Client: The target is an SMI1/KNR4 family protein from an unclassified Verrucomicrobium.

Target sequence: MKVVASLFPPGANQDVIRAVRAVLPAAVPDDYFEFLARSDGGEVGFDEDDPAWFDCLQLYSSSEMLSLRSVFEELWPTFVVIGSDGGTQHLAYDMTAGEPWPLVMHLPGSGSTRVAATMTELAERYFRPVGEVIA

Starting nanobody, numbered sequentially along the chain: DVQLVESGGGVVQPGGSLRLSCVASGYPVSDLLMGWYRQAPGKEREKVAHIFRSGLTNYADSAKGRFTISRDESKNTVYLQMNSLRPEDTAAYYCRAGFYYEPKVYWGQGTLVTVSS

Modelled complex:
Amino acid sequence: MKVVASLFPPGANQDVIRAVRAVLPAAVPDDYFEFLARSDGGEVGFDEDDPAWFDCLQLYSSSEMLSLRSVFEELWPTFVVIGSDGGTQHLAYDMTAGEPWPLVMHLPGSGSTRVAATMTELAERYFRPVGEVIA
Amino acid sequence: DVQLVESGGGVVQPGGSLRLSCVASGYPVSDLLMGWYRQAPGKEREKVAHIFRSGLTNYADSAKGRFTISRDESKNTVYLQMNSLRPEDTAAYYCRAGFYYEPKVYWGQGTLVTVSS
């Protein structure tokens, strides 16, 4: 699987990151916020379909997190949703799995698939420059 | 609700070109993950191309170098330019709209493309 499209915006400033931190549960790991400081969200597309769980992978920006957190908290109170596959699945921290919360792709009504233990692992594996091969 | 209407399908010779259009209503295409999928007889539906709300594009291997996805925000329309068509491109082509903030996907009714000598 190769990255064929990617966009990594400039990192969010610290005032914005503090605001995002204030609306999220305290147990959200620090490396999520460290990623936002380097890249305020992100988008990747791959040259192969993943028939199990994603067409693409998108991480929400800090401004999206601020505007959407309360909506997602209401809809899915056991998840901290941080992204989307652009379809029916959402990237989220699974609060039911014990701390530190793993990252999952959540399909409402069907369940969740673990995709990374940390934001650092997720980003190193998937949020890569165009042309890189992902194992 | 989002409604998607495809057009531009038809019969074309190998090596020919077609341009498919997908007119969306009910939501701006610039805020959706828009895409084209196809289904040949007896096969499962497969991704052809995506265009992200950012404007980034993503293609299946079978489409690379031959097909181009684009959008016109003023017409709320997404296009698939198909060049160097082959008989194996014969399929019903479907427009798809994916939401970023909801677990919702909408499909068009499809437009038929036949590539035959």

Consultant: Every structure and binding effect discussed here is computed, not measured.

Client: What happens in the candidate combining L33N, F52L and F99V?

Consultant: Predicted affinity decreases. In CDR1, Asn33 keeps leucine's contact with target Gly86 and adds a hydrogen bond to target Gln58. In CDR2, the smaller Leu52 still meets target Glu43 and Cys56 but loses Val44. In CDR3, Phe99 only grazes the target, and valine makes no lasting contact. The binder's Tyr100 and Tyr101 also shift partners. No single substitution can be blamed, and the starting design remains the current lead.

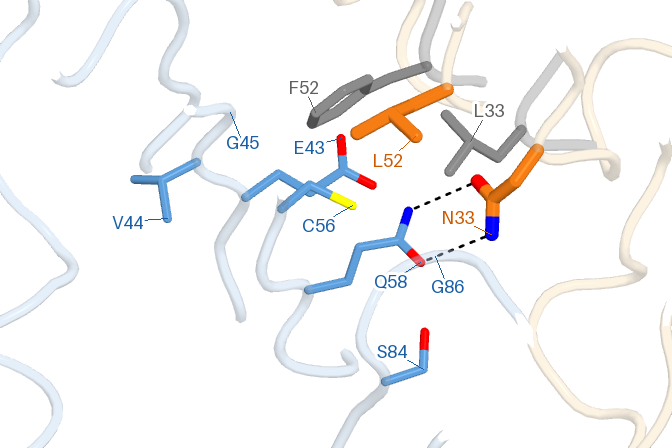
F52L and L33N near target Glu43, Cys56, Gln58 and Gly86, with old side chains gray, new ones orange and target residues blue. Each close-up shows one of several predicted models, with close polar atoms joined by dashes; the text follows the consensus of the predictions, so the two can differ.

Client: What about T57N, in CDR2?

Consultant: It is predicted to diminish binding sharply, so it is dropped. Thr57 only brushes target Val4 and Ala5, yet with asparagine the nanobody cannot be placed reliably. Such light contacts don't explain this; the branched threonine may support the local backbone shape.

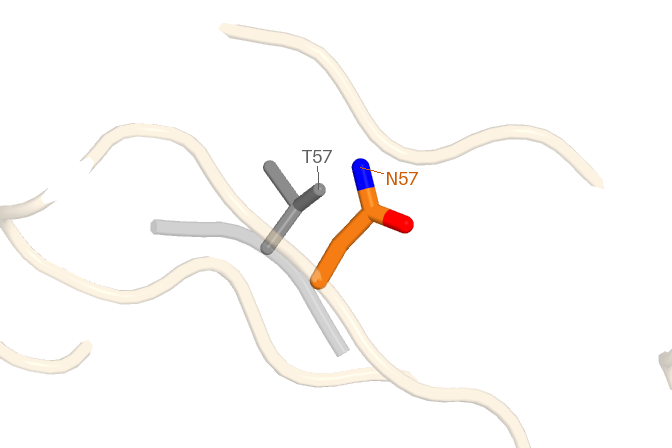
T57N, with no target residue near enough to draw.

Client: And D31L, in CDR1?

Consultant: That is expected to hurt, and the current lead stays. Asp31 has no persistent partner on the target, and with leucine the binding arrangement becomes uncertain. No lost contact accounts for it, though a hydrophobic side chain may suit this loop less well than a charged one.

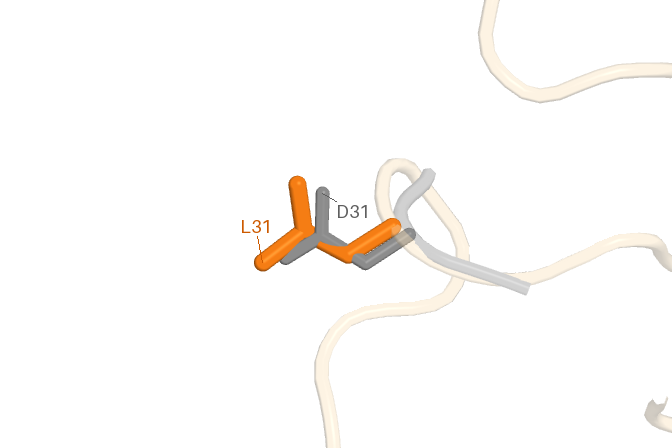
D31L, with no target residue within drawing range.

Client: How does H50Y fare?

Consultant: Predicted affinity increases. His50, in CDR2, hardly reaches target Asp55. Tyrosine lies against both Asp55 and Cys56 and hydrogen-bonds to the Asp55 backbone. Its longer reach probably closes a gap, with the ring supplying surface and the hydroxyl a polar link. This candidate becomes the current lead.

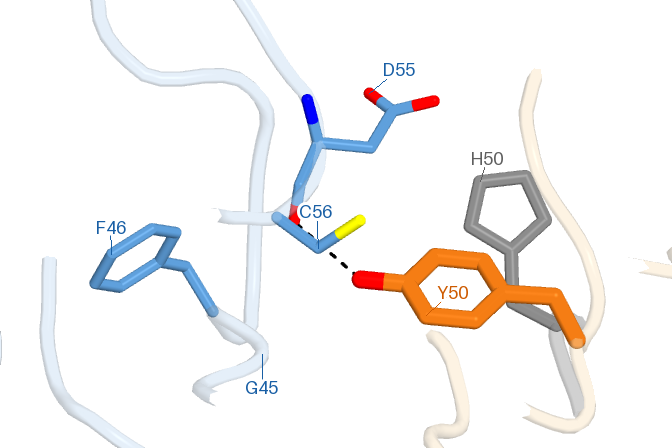
H50Y beside target Gly45, Phe46, Asp55 and Cys56.

Client: Suppose L33N, F52L and N58F go in together?

Consultant: The combination is predicted to boost binding, and all three join the current lead. Asn58, in CDR2, touches target Gly45 and hydrogen-bonds to the Phe46 backbone. Phenylalanine gives up that bond but spreads across target Val4, Ala5, Gly45 and Cys56, a largely nonpolar strand surface that should suit a ring. Asn33 again bonds to target Gln58, while Leu52 keeps Glu43 but loses Cys56 and Gln58. Phe58 is a plausible contributor, but its effect is not isolated.

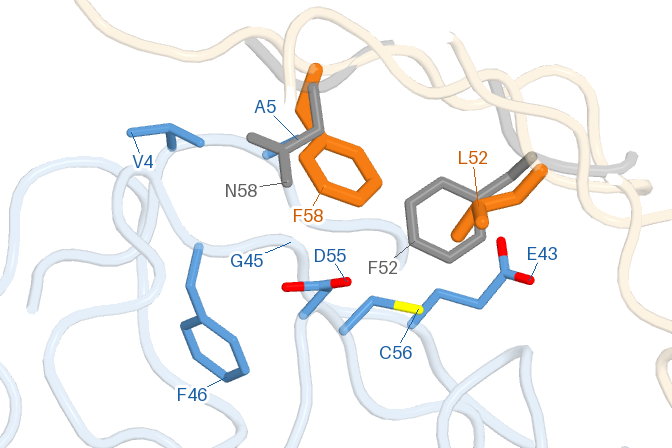
N58F and F52L near target Val4, Ala5, Glu43, Gly45 and Cys56.

Client: What do R96K, Y100W and Y101F do in CDR3?

Consultant: Together they are expected to hurt, so none is kept. Arg96 skims target Gly86 and Gly87, whereas Lys96 forms a salt bridge with target Asp55. Meanwhile, the binder's framework Lys47 loses contact with that aspartate. Trp100 preserves tyrosine's backbone hydrogen bond to target Tyr60 and its contacts with Tyr60, Glu64 and Leu68. Phe101 holds target Leu68 but loses Phe72. The losses may outweigh the new charge pair.

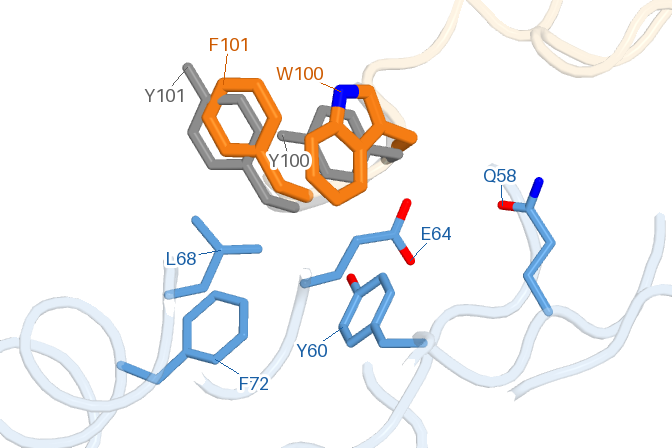
Y100W and Y101F near target Tyr60, Glu64, Leu68 and Phe72.

Client: What is the effect of F58Y?

Consultant: Predicted affinity decreases, and Phe58 stays. Tyrosine covers the same target residues, Val4, Ala5, Gly45 and Cys56. However, the binder's Tyr50 loses its hydrogen bond and packing with target Asp55, and Asn33 loses target Gly86. Making room for the hydroxyl may disturb how the neighbors sit.

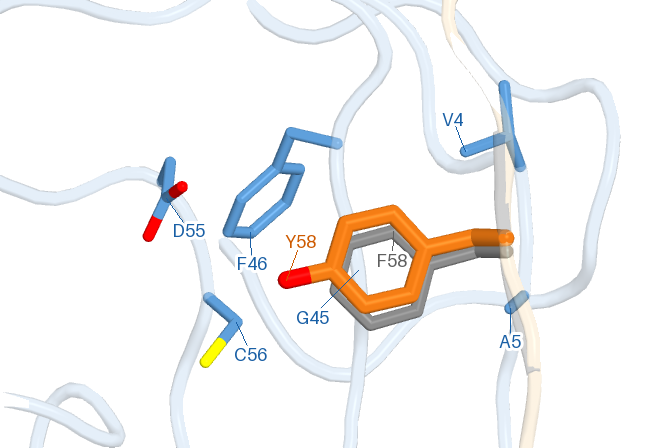
F58Y among target Val4, Ala5, Gly45, Asp55 and Cys56.

Client: How about R53P, L56N and G98P?

Consultant: That set is expected to hurt badly and is discarded. In CDR2, Arg53 makes salt bridges with target Glu43 and Glu64, and Leu56 rests against target Ala5, Ser6, Leu7 and Glu43. Gly98, in CDR3, lightly touches target Gly86. The candidate has no dependable modelled position. Losing a charge, losing a hydrophobic side chain and constraining the backbone with prolines could each contribute.

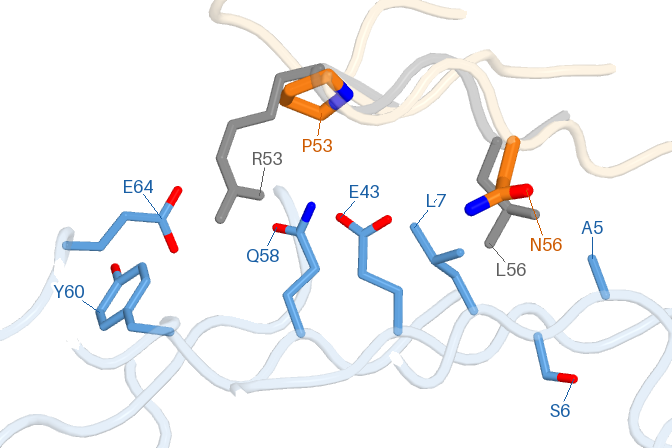
L56N and R53P, overlaid on the earlier design's pose, near target Ala5, Leu7, Glu43 and Glu64.

Client: And Y100S, P103L and V105Q, all in CDR3?

Consultant: Predicted affinity decreases steeply, leaving the current lead unchanged. Ser100 keeps the backbone bond to target Tyr60 and adds hydrogen bonds to Gln58 and Ser84, but lacks the ring's packing against Tyr60, Glu64 and Leu68. Leu103 retains proline's contacts with target Trp76, Thr88, His90 and Pro108, adding Gln89. Gln105 keeps target Thr88 but loses Gly87. The binder's Tyr50 and Tyr101 also lose target Asp55 and Phe72, respectively. New polar bonds apparently fail to repay the lost packing, though the blame cannot be divided.

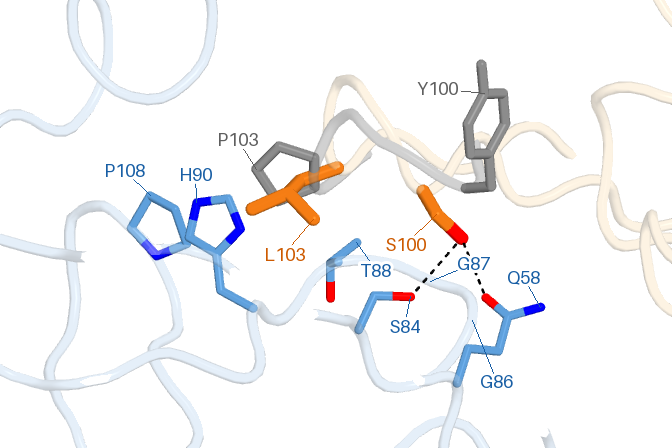
P103L and Y100S near target Gln58, Ser84, Thr88, His90 and Pro108.

Client: What does R53K do?

Consultant: It is predicted to diminish binding, so arginine stays. Arg53 bridges to both target Glu43 and Glu64, while lysine reaches only Glu64. The binder's Asn33 also loses target Gly86. The charge is the same, which suggests that arginine's broad guanidinium group is better shaped to span the glutamates.

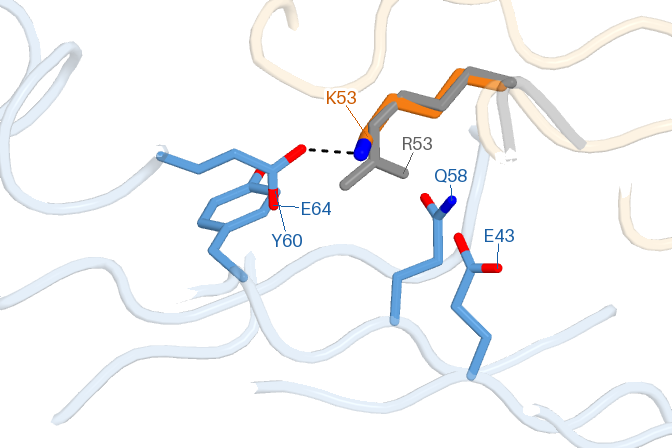
R53K with target Glu43, Gln58, Tyr60 and Glu64.

Client: What about G98E alone?

Consultant: It is expected to hurt severely and is not kept. Gly98 sits just at target Gly86, and with glutamate no trustworthy arrangement emerges. There may be little room for a side chain, or CDR3 may need glycine's flexibility. Either would also fit the earlier candidate containing Pro98.

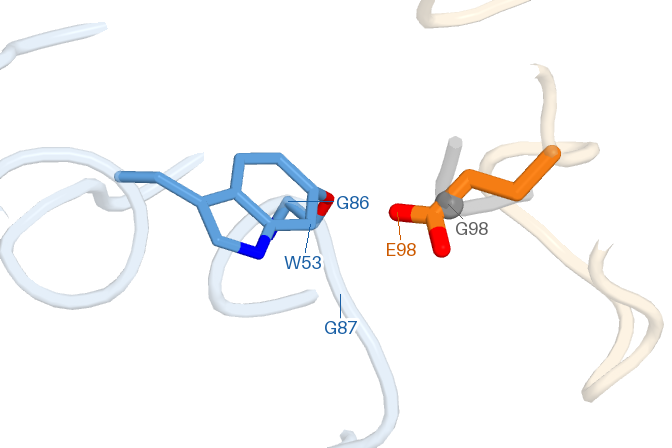
G98E near target Trp53, Gly86 and Gly87.

Client: And Y59F, in CDR2?

Consultant: Predicted affinity is essentially unchanged. Tyr59 makes only glancing contact with target Val4, and phenylalanine has no consistent partner. The hydroxyl seems to contribute little, and the current lead keeps its tyrosine.

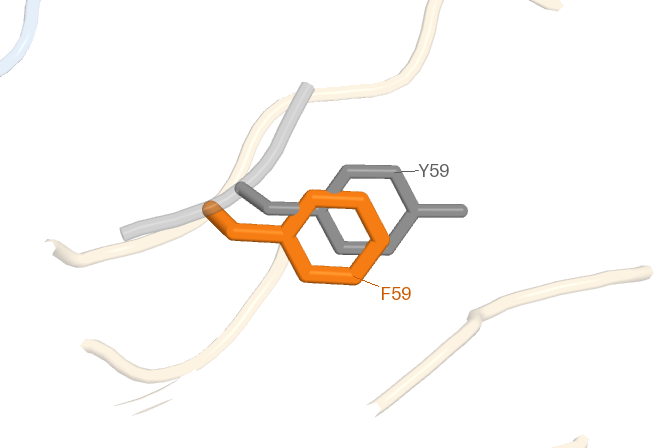
Y59F, with no target residue close enough to show.

Client: How do L52R, L56G and F58D fare together?

Consultant: They are predicted to diminish binding greatly, so all are dropped. In the current lead, Leu52 meets target Glu43, while Leu56 and Phe58 cover the target strand from Val4 to Leu7. The candidate cannot be positioned with confidence. Replacing these hydrophobic side chains with charges and a glycine probably strips away much of CDR2's packing, but their separate costs are unknown.

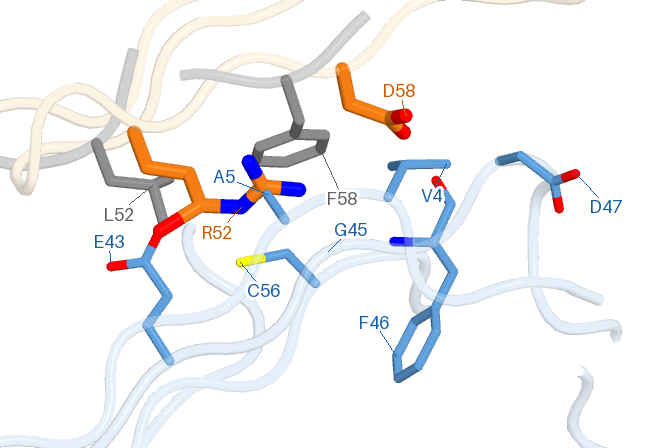
F58D and L52R near target Val4, Ala5, Glu43, Gly45, Asp47 and Cys56.

Client: What happens with R53N, L56R and P103T?

Consultant: Predicted affinity decreases by a wide margin, and the current lead holds. The modelled placement is unreliable, so new contacts cannot be read. The substitutions remove the arginine that pairs with target Glu43 and Glu64, the leucine beside target Leu7, and the proline nestled among target Trp76, Thr88, His90 and Pro108. Any of these could matter.

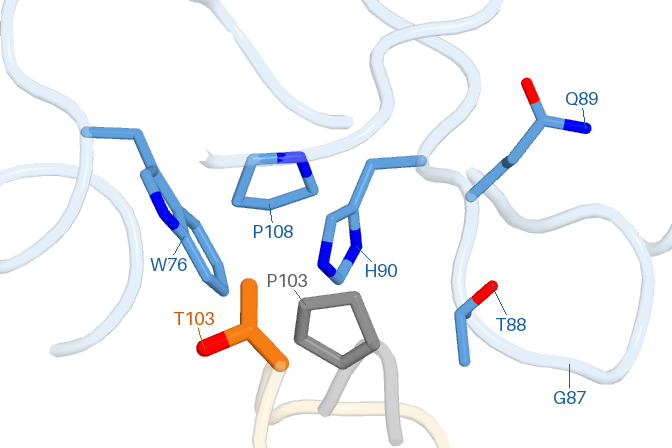
P103T among target Trp76, Thr88, His90 and Pro108.

Client: What about S54G, in CDR2?

Consultant: It is expected to hurt, so serine stays. Ser54 hydrogen-bonds to target Glu43, whereas glycine merely skims Glu43 and Leu7. The binder's Leu56 gains target Val44, and its framework Tyr37 loses a hydrogen bond to target Asp55. The missing serine hydroxyl is a likely cause.

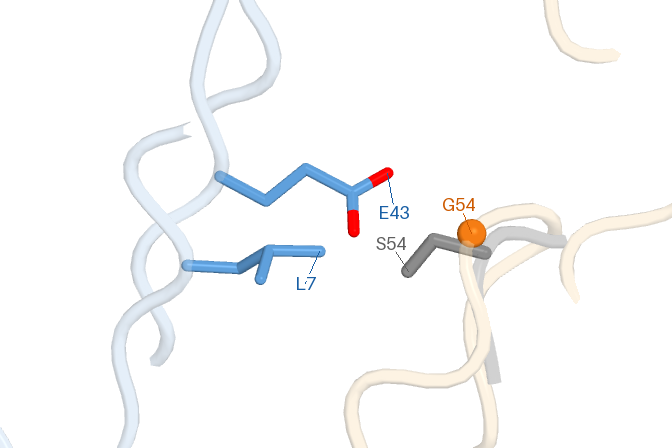
S54G beside target Leu7 and Glu43.

Client: And S54N at the same position?

Consultant: That is predicted to diminish binding strongly, and it too is dropped. Asparagine still hydrogen-bonds to target Glu43, and the only contact lost is between binder Asn33 and target Gly86. That hardly explains so large an effect. Taken with glycine, it suggests the site favors serine's small size as well as its ability to bond.

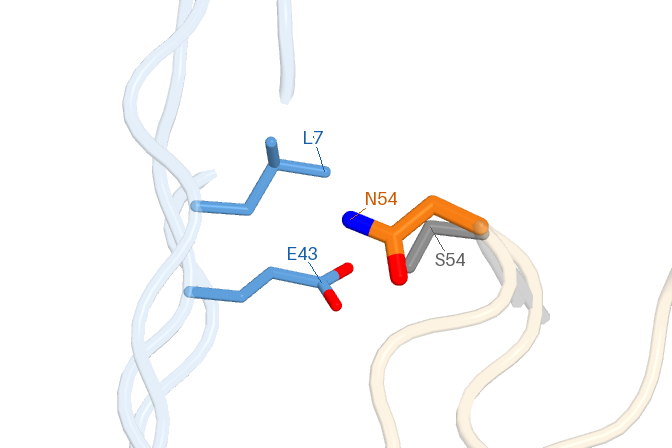
S54N next to target Leu7 and Glu43.

Client: What does F99V do by itself?

Consultant: It is predicted to boost binding and joins the current lead. Phe99 only grazes target Ser84 and Gly87, valine has no stable contact, and binder Tyr37 loses its bond to target Asp55. The contacts don't explain the gain; a smaller residue may let CDR3 settle better. This substitution was also in the first candidate, so a combination's result need not apply to each member.

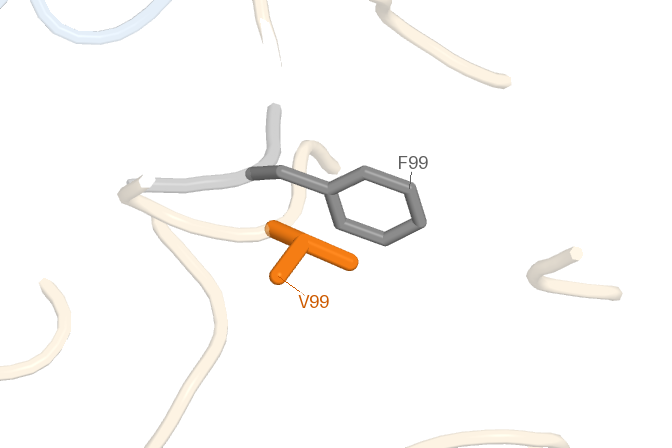
F99V, with no target residue near enough to appear.

Client: Which design is best overall?

Consultant: The one carrying L33N, H50Y, F52L, N58F and F99V. Its predicted affinity is far above that of the starting design, and its interface is modelled with confidence.

Final sequence: DVQLVESGGGVVQPGGSLRLSCVASGYPVSDLNMGWYRQAPGKEREKVAYILRSGLTFYADSAKGRFTISRDESKNTVYLQMNSLRPEDTAAYYCRAGVYYEPKVYWGQGTLVTVSS

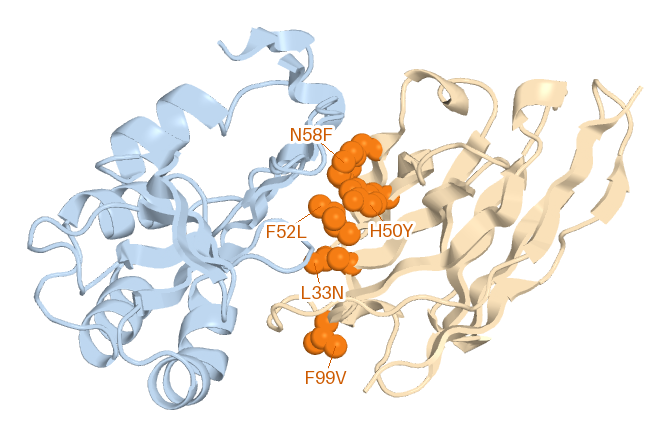
The whole final complex, with the target pale blue, the binder pale orange and side chains that differ from the start as orange spheres.

Client: So what does this target want from a binder?

Consultant: The predictions favor an interface carried mainly by CDR2 and CDR3. In CDR2, they favor tyrosine at 50 against target Asp55, arginine at 53 between target Glu43 and Glu64, and a small serine at 54 bonding to Glu43. Hydrophobic Leu52, Leu56 and Phe58 cover the target's strands, although the leucines are only ever changed in combination.

In CDR3, the favored design sets aromatic rings at 100 and 101 against target Tyr60 and the helix bearing Glu64, Leu68 and Phe72. Pro103 sits by target Trp76 and His90, and Val105 by Gly87 and Thr88, with support again coming only from combinations. Glycine is favored at 98, and valine over phenylalanine at 99. Elsewhere, binder Asn33 bonds to target Gln58, and Lys47 pairs with target Asp55.

The predictions argue against trading hydrophobic packing for polar or charged groups, and against assuming that similar residues are interchangeable, as R53K and F58Y show. They also favor leaving binder Asp31 and Thr57 in place, even though these make little or no contact with the target.